The target is an arsenate reductase from Bacteroidota: MSKALHISIYHNNSCSKSRSALELLTKEQANVDIIPYLEHPLNKEELTRILQILQLKPLELIRTKEPLFQEKFASKLLSDEEWIDVLLLYPILMERPIVIKGNKGVIARPTERIYDILDQED

The starting design is a minibinder of 89 residues: MTQKEIRKIILLLQKKYKVDLSDILMGDVDPGDIKDFVKMLYFAVKDGILSKEEAIEAFVDALNINVGVSKEEARKEFFEVLEEVIKEQ

The site on the target is rich in positive charge, supplied by Lys17, Arg19, Arg63, Lys65, Arg96 and Arg109. The target also offers hydrogen bonds at Asn12, Ser14 and Ser16, a negative charge at Glu66, and nonpolar surface at Pro67 and Ile92. The binder meets it with its first three helices and the loops between them.

Each step alters the best design so far, called the parent, and is compared with it. All structures and effects on binding are computed, and none has been tested by experiment.

The first step alters the binder by Q14R, replacing a glutamine in helix 1 that has no lasting contact with the target. Its predicted grip tightens, and the variant becomes the parent. Arg14 forms a salt bridge with the target's Glu66 and rests against its Ile92. Arginine probably suits this spot because it offers both a charged tip and a long hydrocarbon stem.

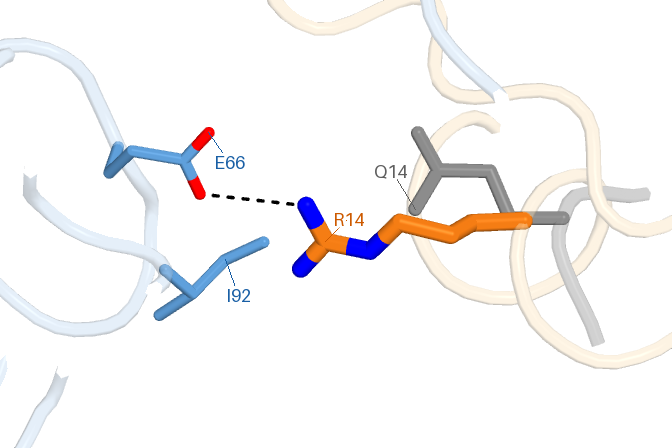
Q14R beside target Glu66 and Ile92, with the old side chain in gray, the new one in orange and target residues in blue. These views use one predicted model apiece and draw its polar contacts as dashes; only those that persist from model to model count as bonds in the text.

The second step combines R14Q, M26Y and S51T. In the parent, Arg14 meets target Glu66 and Ile92, Met26 lies against target Arg63 and Lys65, and Ser51 has no stable partner on the target. Carrying these substitutions, the binder is predicted to bind worse than the parent. Tyr26 stays against target Lys65 and adds a backbone hydrogen bond to it, but Gln14 loses the arginine's contacts. Undoing the earlier gain is a likely cause, though the other substitutions may contribute.

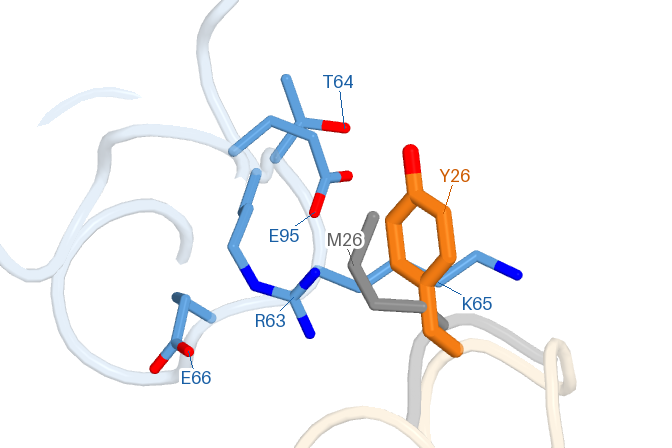
M26Y near target Arg63, Lys65 and Glu66.

R14E reverses the charge of the binder residue that pairs with target Glu66 and leans on target Ile92. The binder bearing it is expected to engage the target far less tightly than the parent does. Glu14 finds no steady partner, and the binder's Arg7 and Lys18 lose hold of target Pro67 and Ser14, respectively. The predictions favor arginine over both glutamine and glutamate here, as attraction to a nearby negative charge would suggest.

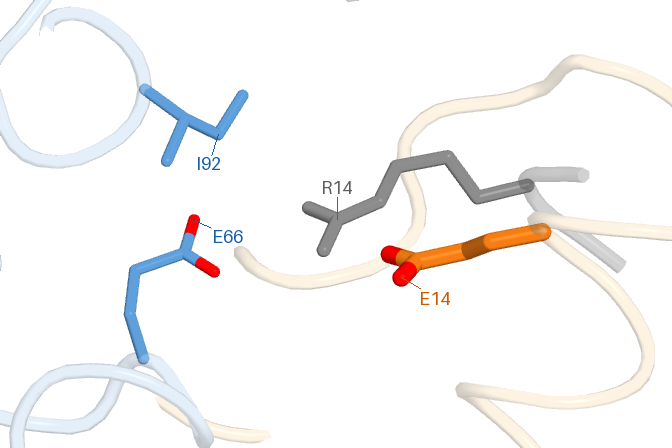
R14E with target Glu66 and Ile92.

Next come K18L, M26Q and D28Q. The binder's Lys18 bonds through its backbone to target Ser14, its Met26 covers target Arg63 and Lys65, and its Asp28 makes a backbone hydrogen bond to target Lys17 and a salt bridge with target Arg109. For this combination, the prediction is looser binding. The backbone bonds survive, and Gln26 adds a hydrogen bond to the backbone of target Lys65. Gln28, however, offers Arg109 only a neutral hydrogen bond, a plausible cost that this step does not isolate.

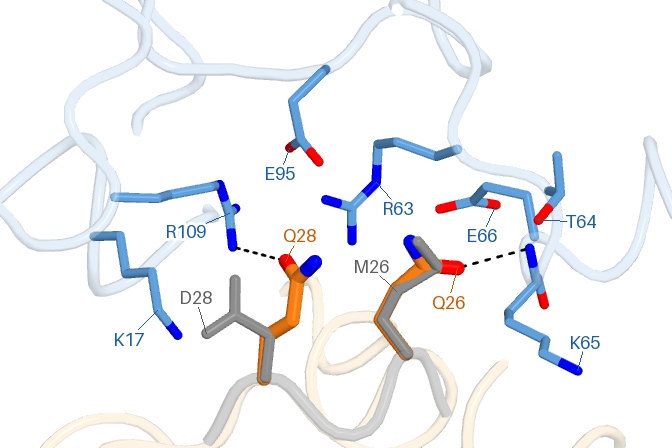
M26Q and D28Q among target Lys17, Arg63, Lys65 and Arg109.

R14E now appears with D23A and L25P. Besides the arginine facing target Glu66, these replace Asp23, which pairs with target Lys17, Arg63 and Arg109, and Leu25, which touches target Pro67. Given these substitutions, the variant is expected to fall far short of the parent. No reliable bound arrangement emerges, so its contacts cannot be read. R14E is unfavorable alone, and removing a well-paired charge while putting proline into helix 2 may add to the damage.

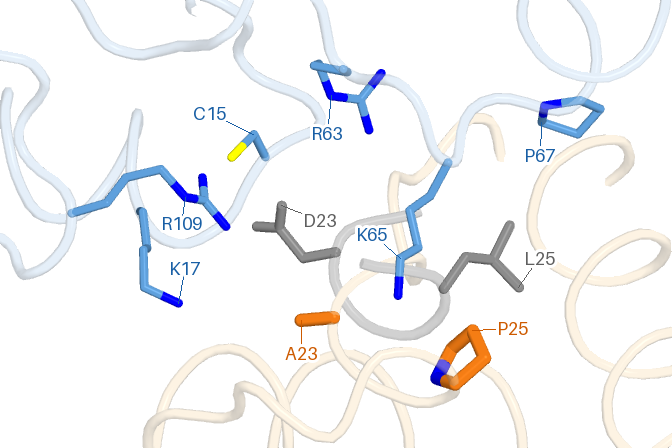
D23A and L25P with target Lys17, Arg63, Pro67 and Arg109.

The binder is next altered by D20G. Its loop residue Asp20 sits against target Ser14, bonds with it backbone to backbone, and forms a salt bridge with target Arg96, although it also lies near the like charge of target Glu66. The modelled grip loosens greatly. Gly20 only grazes Ser14, and the binder's Arg7, Arg14 and Lys18 lose contacts too. Glycine removes the charge and may leave the loop too flexible to position its neighbors.

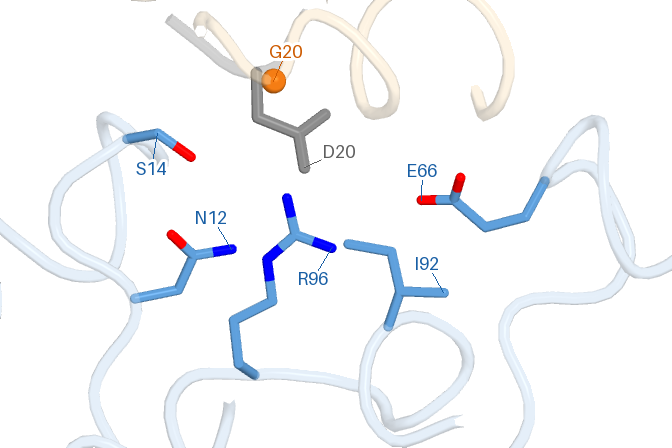
D20G near target Ser14, Glu66 and Arg96.

D20Y and S22Y replace that same aspartate, the partner of target Ser14 and Arg96, and a serine that hydrogen-bonds to target Arg63 and Glu66. Carrying both tyrosines, the binder is predicted to bind much worse than the parent. It cannot be placed on the target with confidence. Bulky rings may fit poorly where short polar groups sat, but their separate effects are unknown.

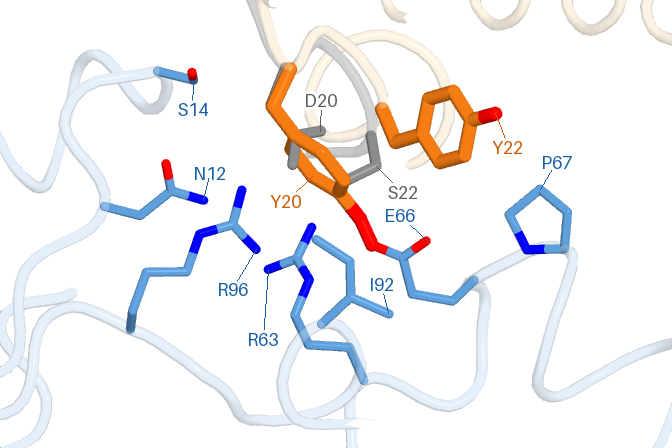
D20Y and S22Y with target Ser14, Arg63, Glu66 and Arg96.

The following step pairs R7K with L21P. The binder's Arg7, in helix 1, rests on target Pro67, while its loop residue Leu21 makes no persistent contact. The binder bearing this pair engages the target more tightly in the prediction, so both substitutions pass into the parent. The contacts do not explain why: Lys7 only brushes target Pro67 and Gln70, Pro21 gains no partner, and binder Leu25 leaves Pro67. Proline might stiffen the loop beside binder Asp20, but neither substitution is tested alone.

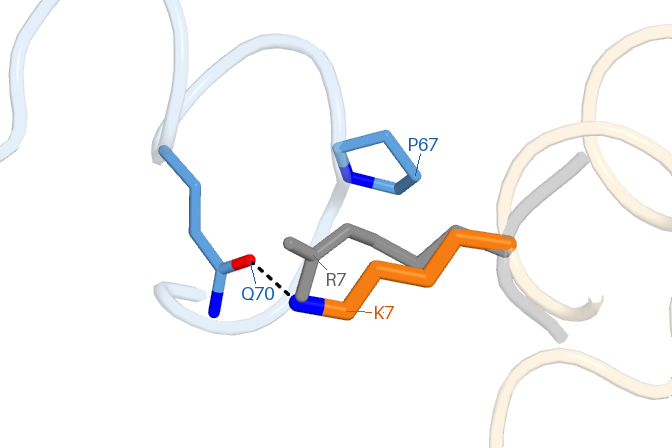
R7K beside target Pro67 and Gln70.

D30P puts proline in the binder's next loop, where Asp30 hydrogen-bonds to target Ser16 and lies against target Lys17. Here the prediction is much looser binding. Pro30 scarcely reaches Lys17, the binder's Asp28 and Asp33 lose their bonds to that lysine, and Asp28 also parts from target Arg109. Proline restricts the backbone and lacks an amide hydrogen, so it probably distorts this loop as well as removing a charge.

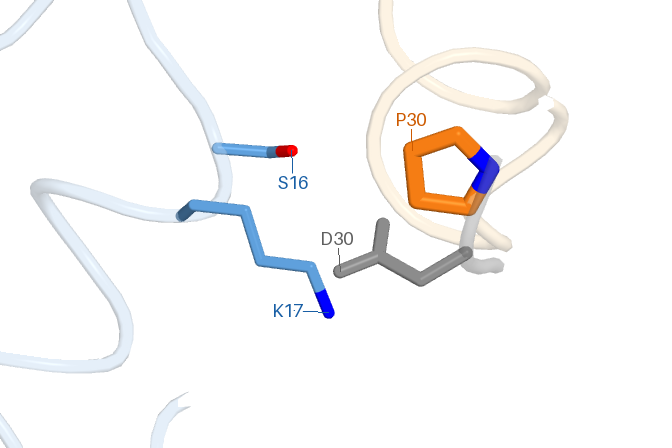
D30P with target Ser16 and Lys17.

D20W, V29N and D33Y arrive together. In the parent, Asp20 holds target Ser14 and Arg96, Val29 lightly touches target Lys17, and Asp33 in helix 3 bonds to target Ser16 and pairs with Lys17. Given these substitutions, expected binding falls far below the parent's. The modelling yields no trustworthy complex. Trading aspartates for large aromatic groups probably suits this basic surface poorly, though no single substitution can be blamed.

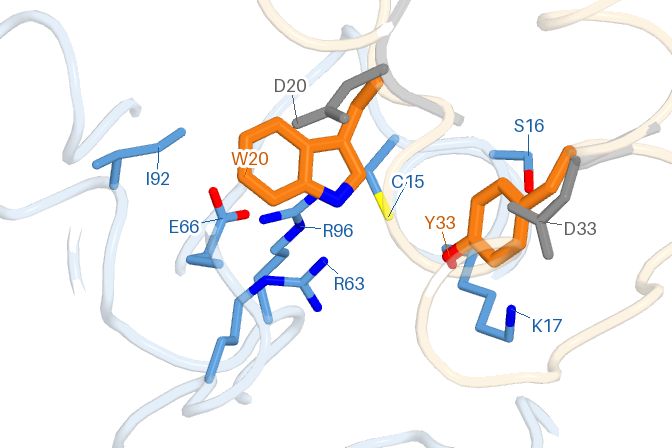
D20W and D33Y, laid onto the parent's pose, near target Ser16, Lys17 and Arg96.

Another step alters the binder by L11R, V19K and D23S. Leu11 and Val19 just skim target Pro67 and Ser14, respectively, whereas Asp23 bridges to target Lys17, Arg63 and Arg109. The predicted grip weakens sharply, and the binder's placement becomes uncertain. Each substitution makes the binder more positive, which may work against it on an already positive site.

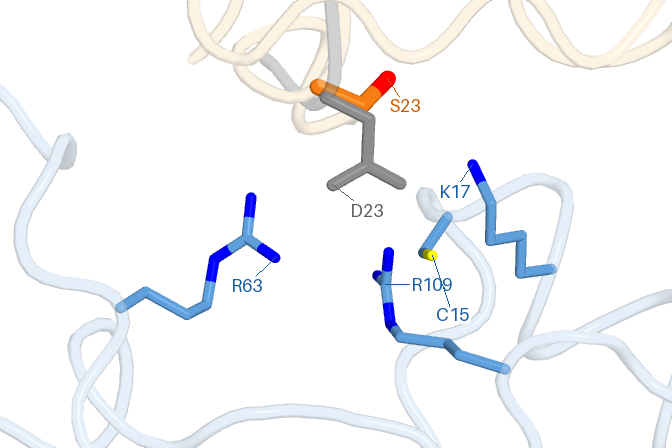
D23S, laid onto the parent's pose, with target Lys17, Arg63 and Arg109.

D36V replaces an aspartate in the binder's helix 3 that forms a salt bridge with target Arg19. Carrying valine there, the binder is computed to bind far worse than the parent. Val36 hardly touches Arg19, and renewed contact between binder Leu25 and target Pro67 does not compensate. Because this substitution comes alone, it points fairly directly to the value of the charge pair.

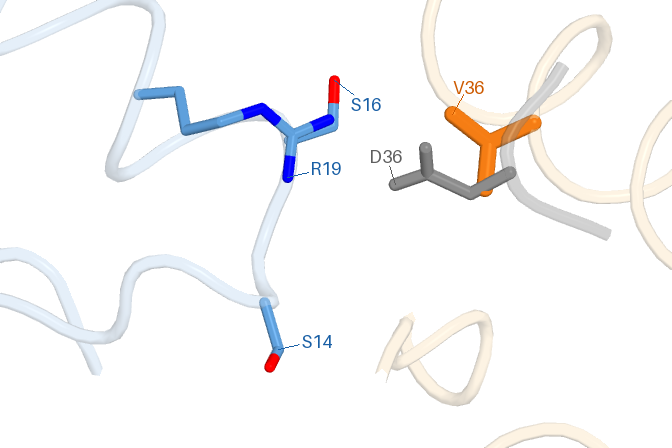
D36V near target Ser14, Ser16 and Arg19.

Q3E, L11Y and E77Q follow. Of the binder residues replaced, Leu11 makes glancing contact with target Pro67, while Gln3 and Glu77 have no regular target partner. The binder bearing these substitutions is predicted to engage the target more tightly, and it becomes the parent. Tyr11 settles against Pro67, although binder Ser22 loses its hydrogen bond to target Glu66. Aromatic rings often stack well on proline, a plausible source of the gain, but the accompanying charge changes may also matter.

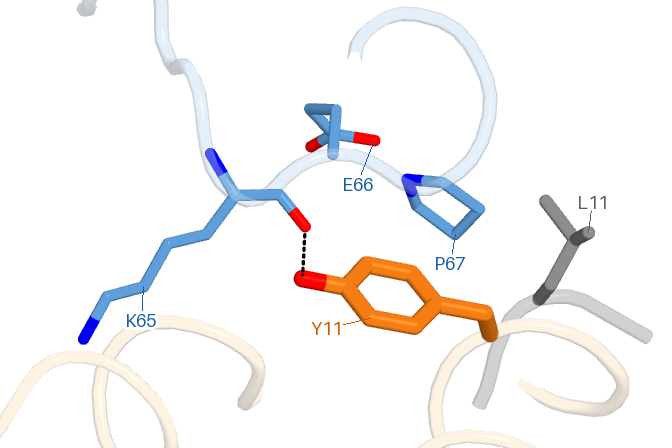
L11Y beside target Lys65, Glu66 and Pro67.

K18S and D20S change binder loop residues whose backbones bond to target Ser14, with Asp20 also pairing with target Arg96. For these serines, the prediction is a far looser hold. Both backbone bonds persist and Ser20 still lies against Ser14, but the salt bridge is gone. This suggests that a small polar group cannot stand in for the charge, although K18S could share responsibility.

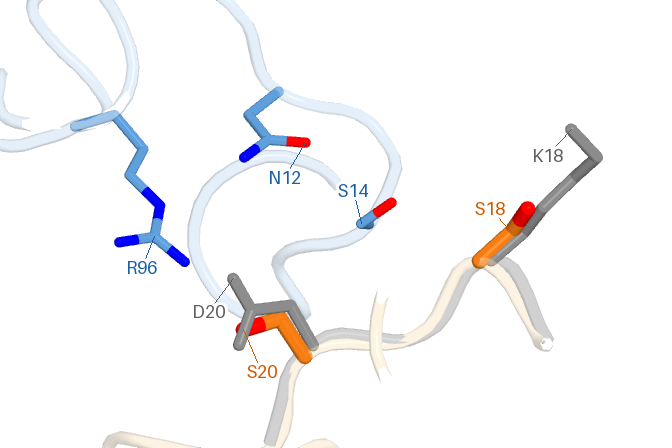
K18S and D20S with target Asn12, Ser14 and Arg96.

Y11M and M26E exchange the binder's tyrosine on target Pro67 and its methionine on target Arg63 and Lys65. Given this pair, the variant is expected to fall short of the parent. Met11 still touches Pro67, and Glu26 gains a salt bridge with Arg63 but also approaches target Glu95. Repulsion there, loss of the aromatic ring, or both may outweigh the new attraction.

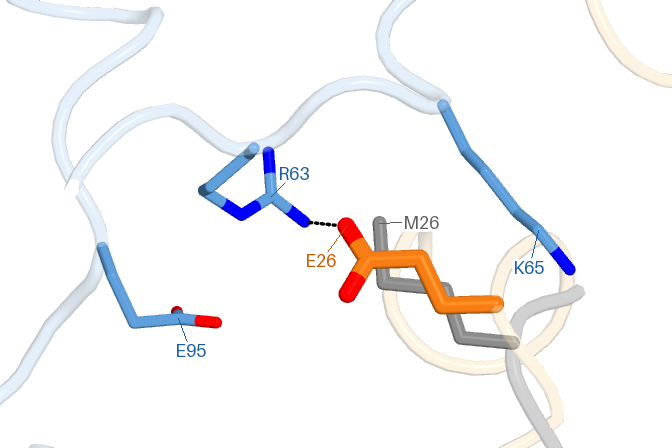
M26E among target Arg63, Lys65 and Glu95.

The binder is then altered by D20T alone, replacing the aspartate that meets target Ser14 and Arg96. Its predicted grip is greatly loosened, and no dependable bound structure results. Threonine is close to aspartate in size but is uncharged and branches next to the backbone. The missing charge, common to every replacement tried here, is the simplest explanation.

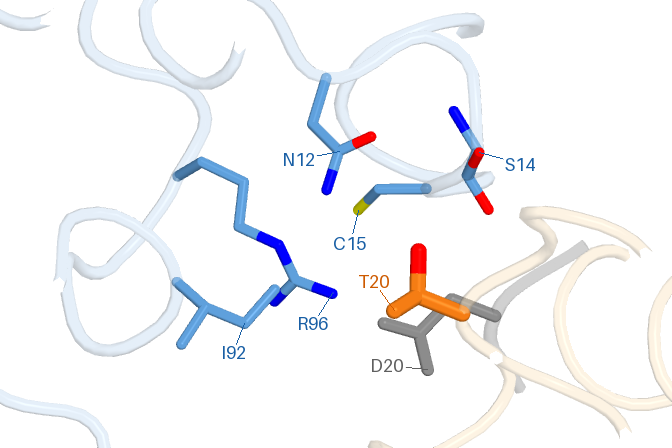
D20T near target Asn12, Ser14 and Arg96.

The best design overall carries Q3E, R7K, L11Y, Q14R, L21P and E77Q, and is predicted to bind far better than the starting design.

Its sequence is: MTEKEIKKIIYLLRKKYKVDPSDILMGDVDPGDIKDFVKMLYFAVKDGILSKEEAIEAFVDALNINVGVSKEEARKQFFEVLEEVIKEQ

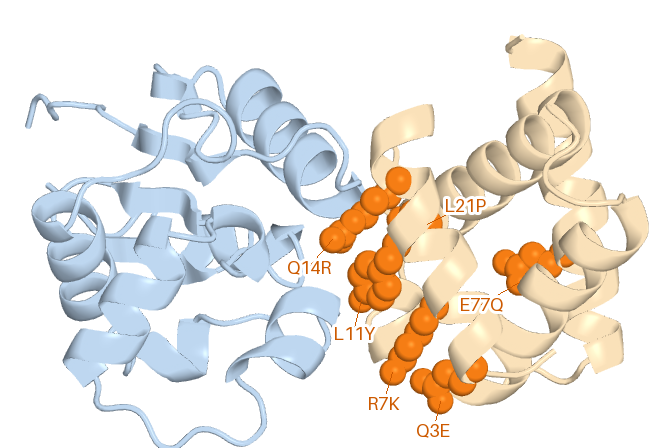
The final complex, with the target in pale blue, the binder in pale orange and side chains that differ from the start as orange spheres.

Against this target, the predictions favor an acidic binder face with its charges matched to particular partners. Binder Asp20 pairs with target Arg96, binder Asp36 pairs with target Arg19, and binder Asp30 meets target Ser16 and Lys17; single substitutions support keeping each. The binder's Asp23, Asp28 and Asp33 complete the network around target Lys17, Arg63 and Arg109, though their support comes from combined substitutions. At binder position 14, which faces target Glu66 and Ile92, the preference switches to a long, positive arginine.

More tentatively, the predictions favor a binder with tyrosine at 11 against target Pro67, methionine at 26 across target Arg63 and Lys65, and lysine at 7 together with proline at 21. They disfavor a negative charge at 14, proline at 30, and neutral replacements for the interface aspartates, whether small or bulky.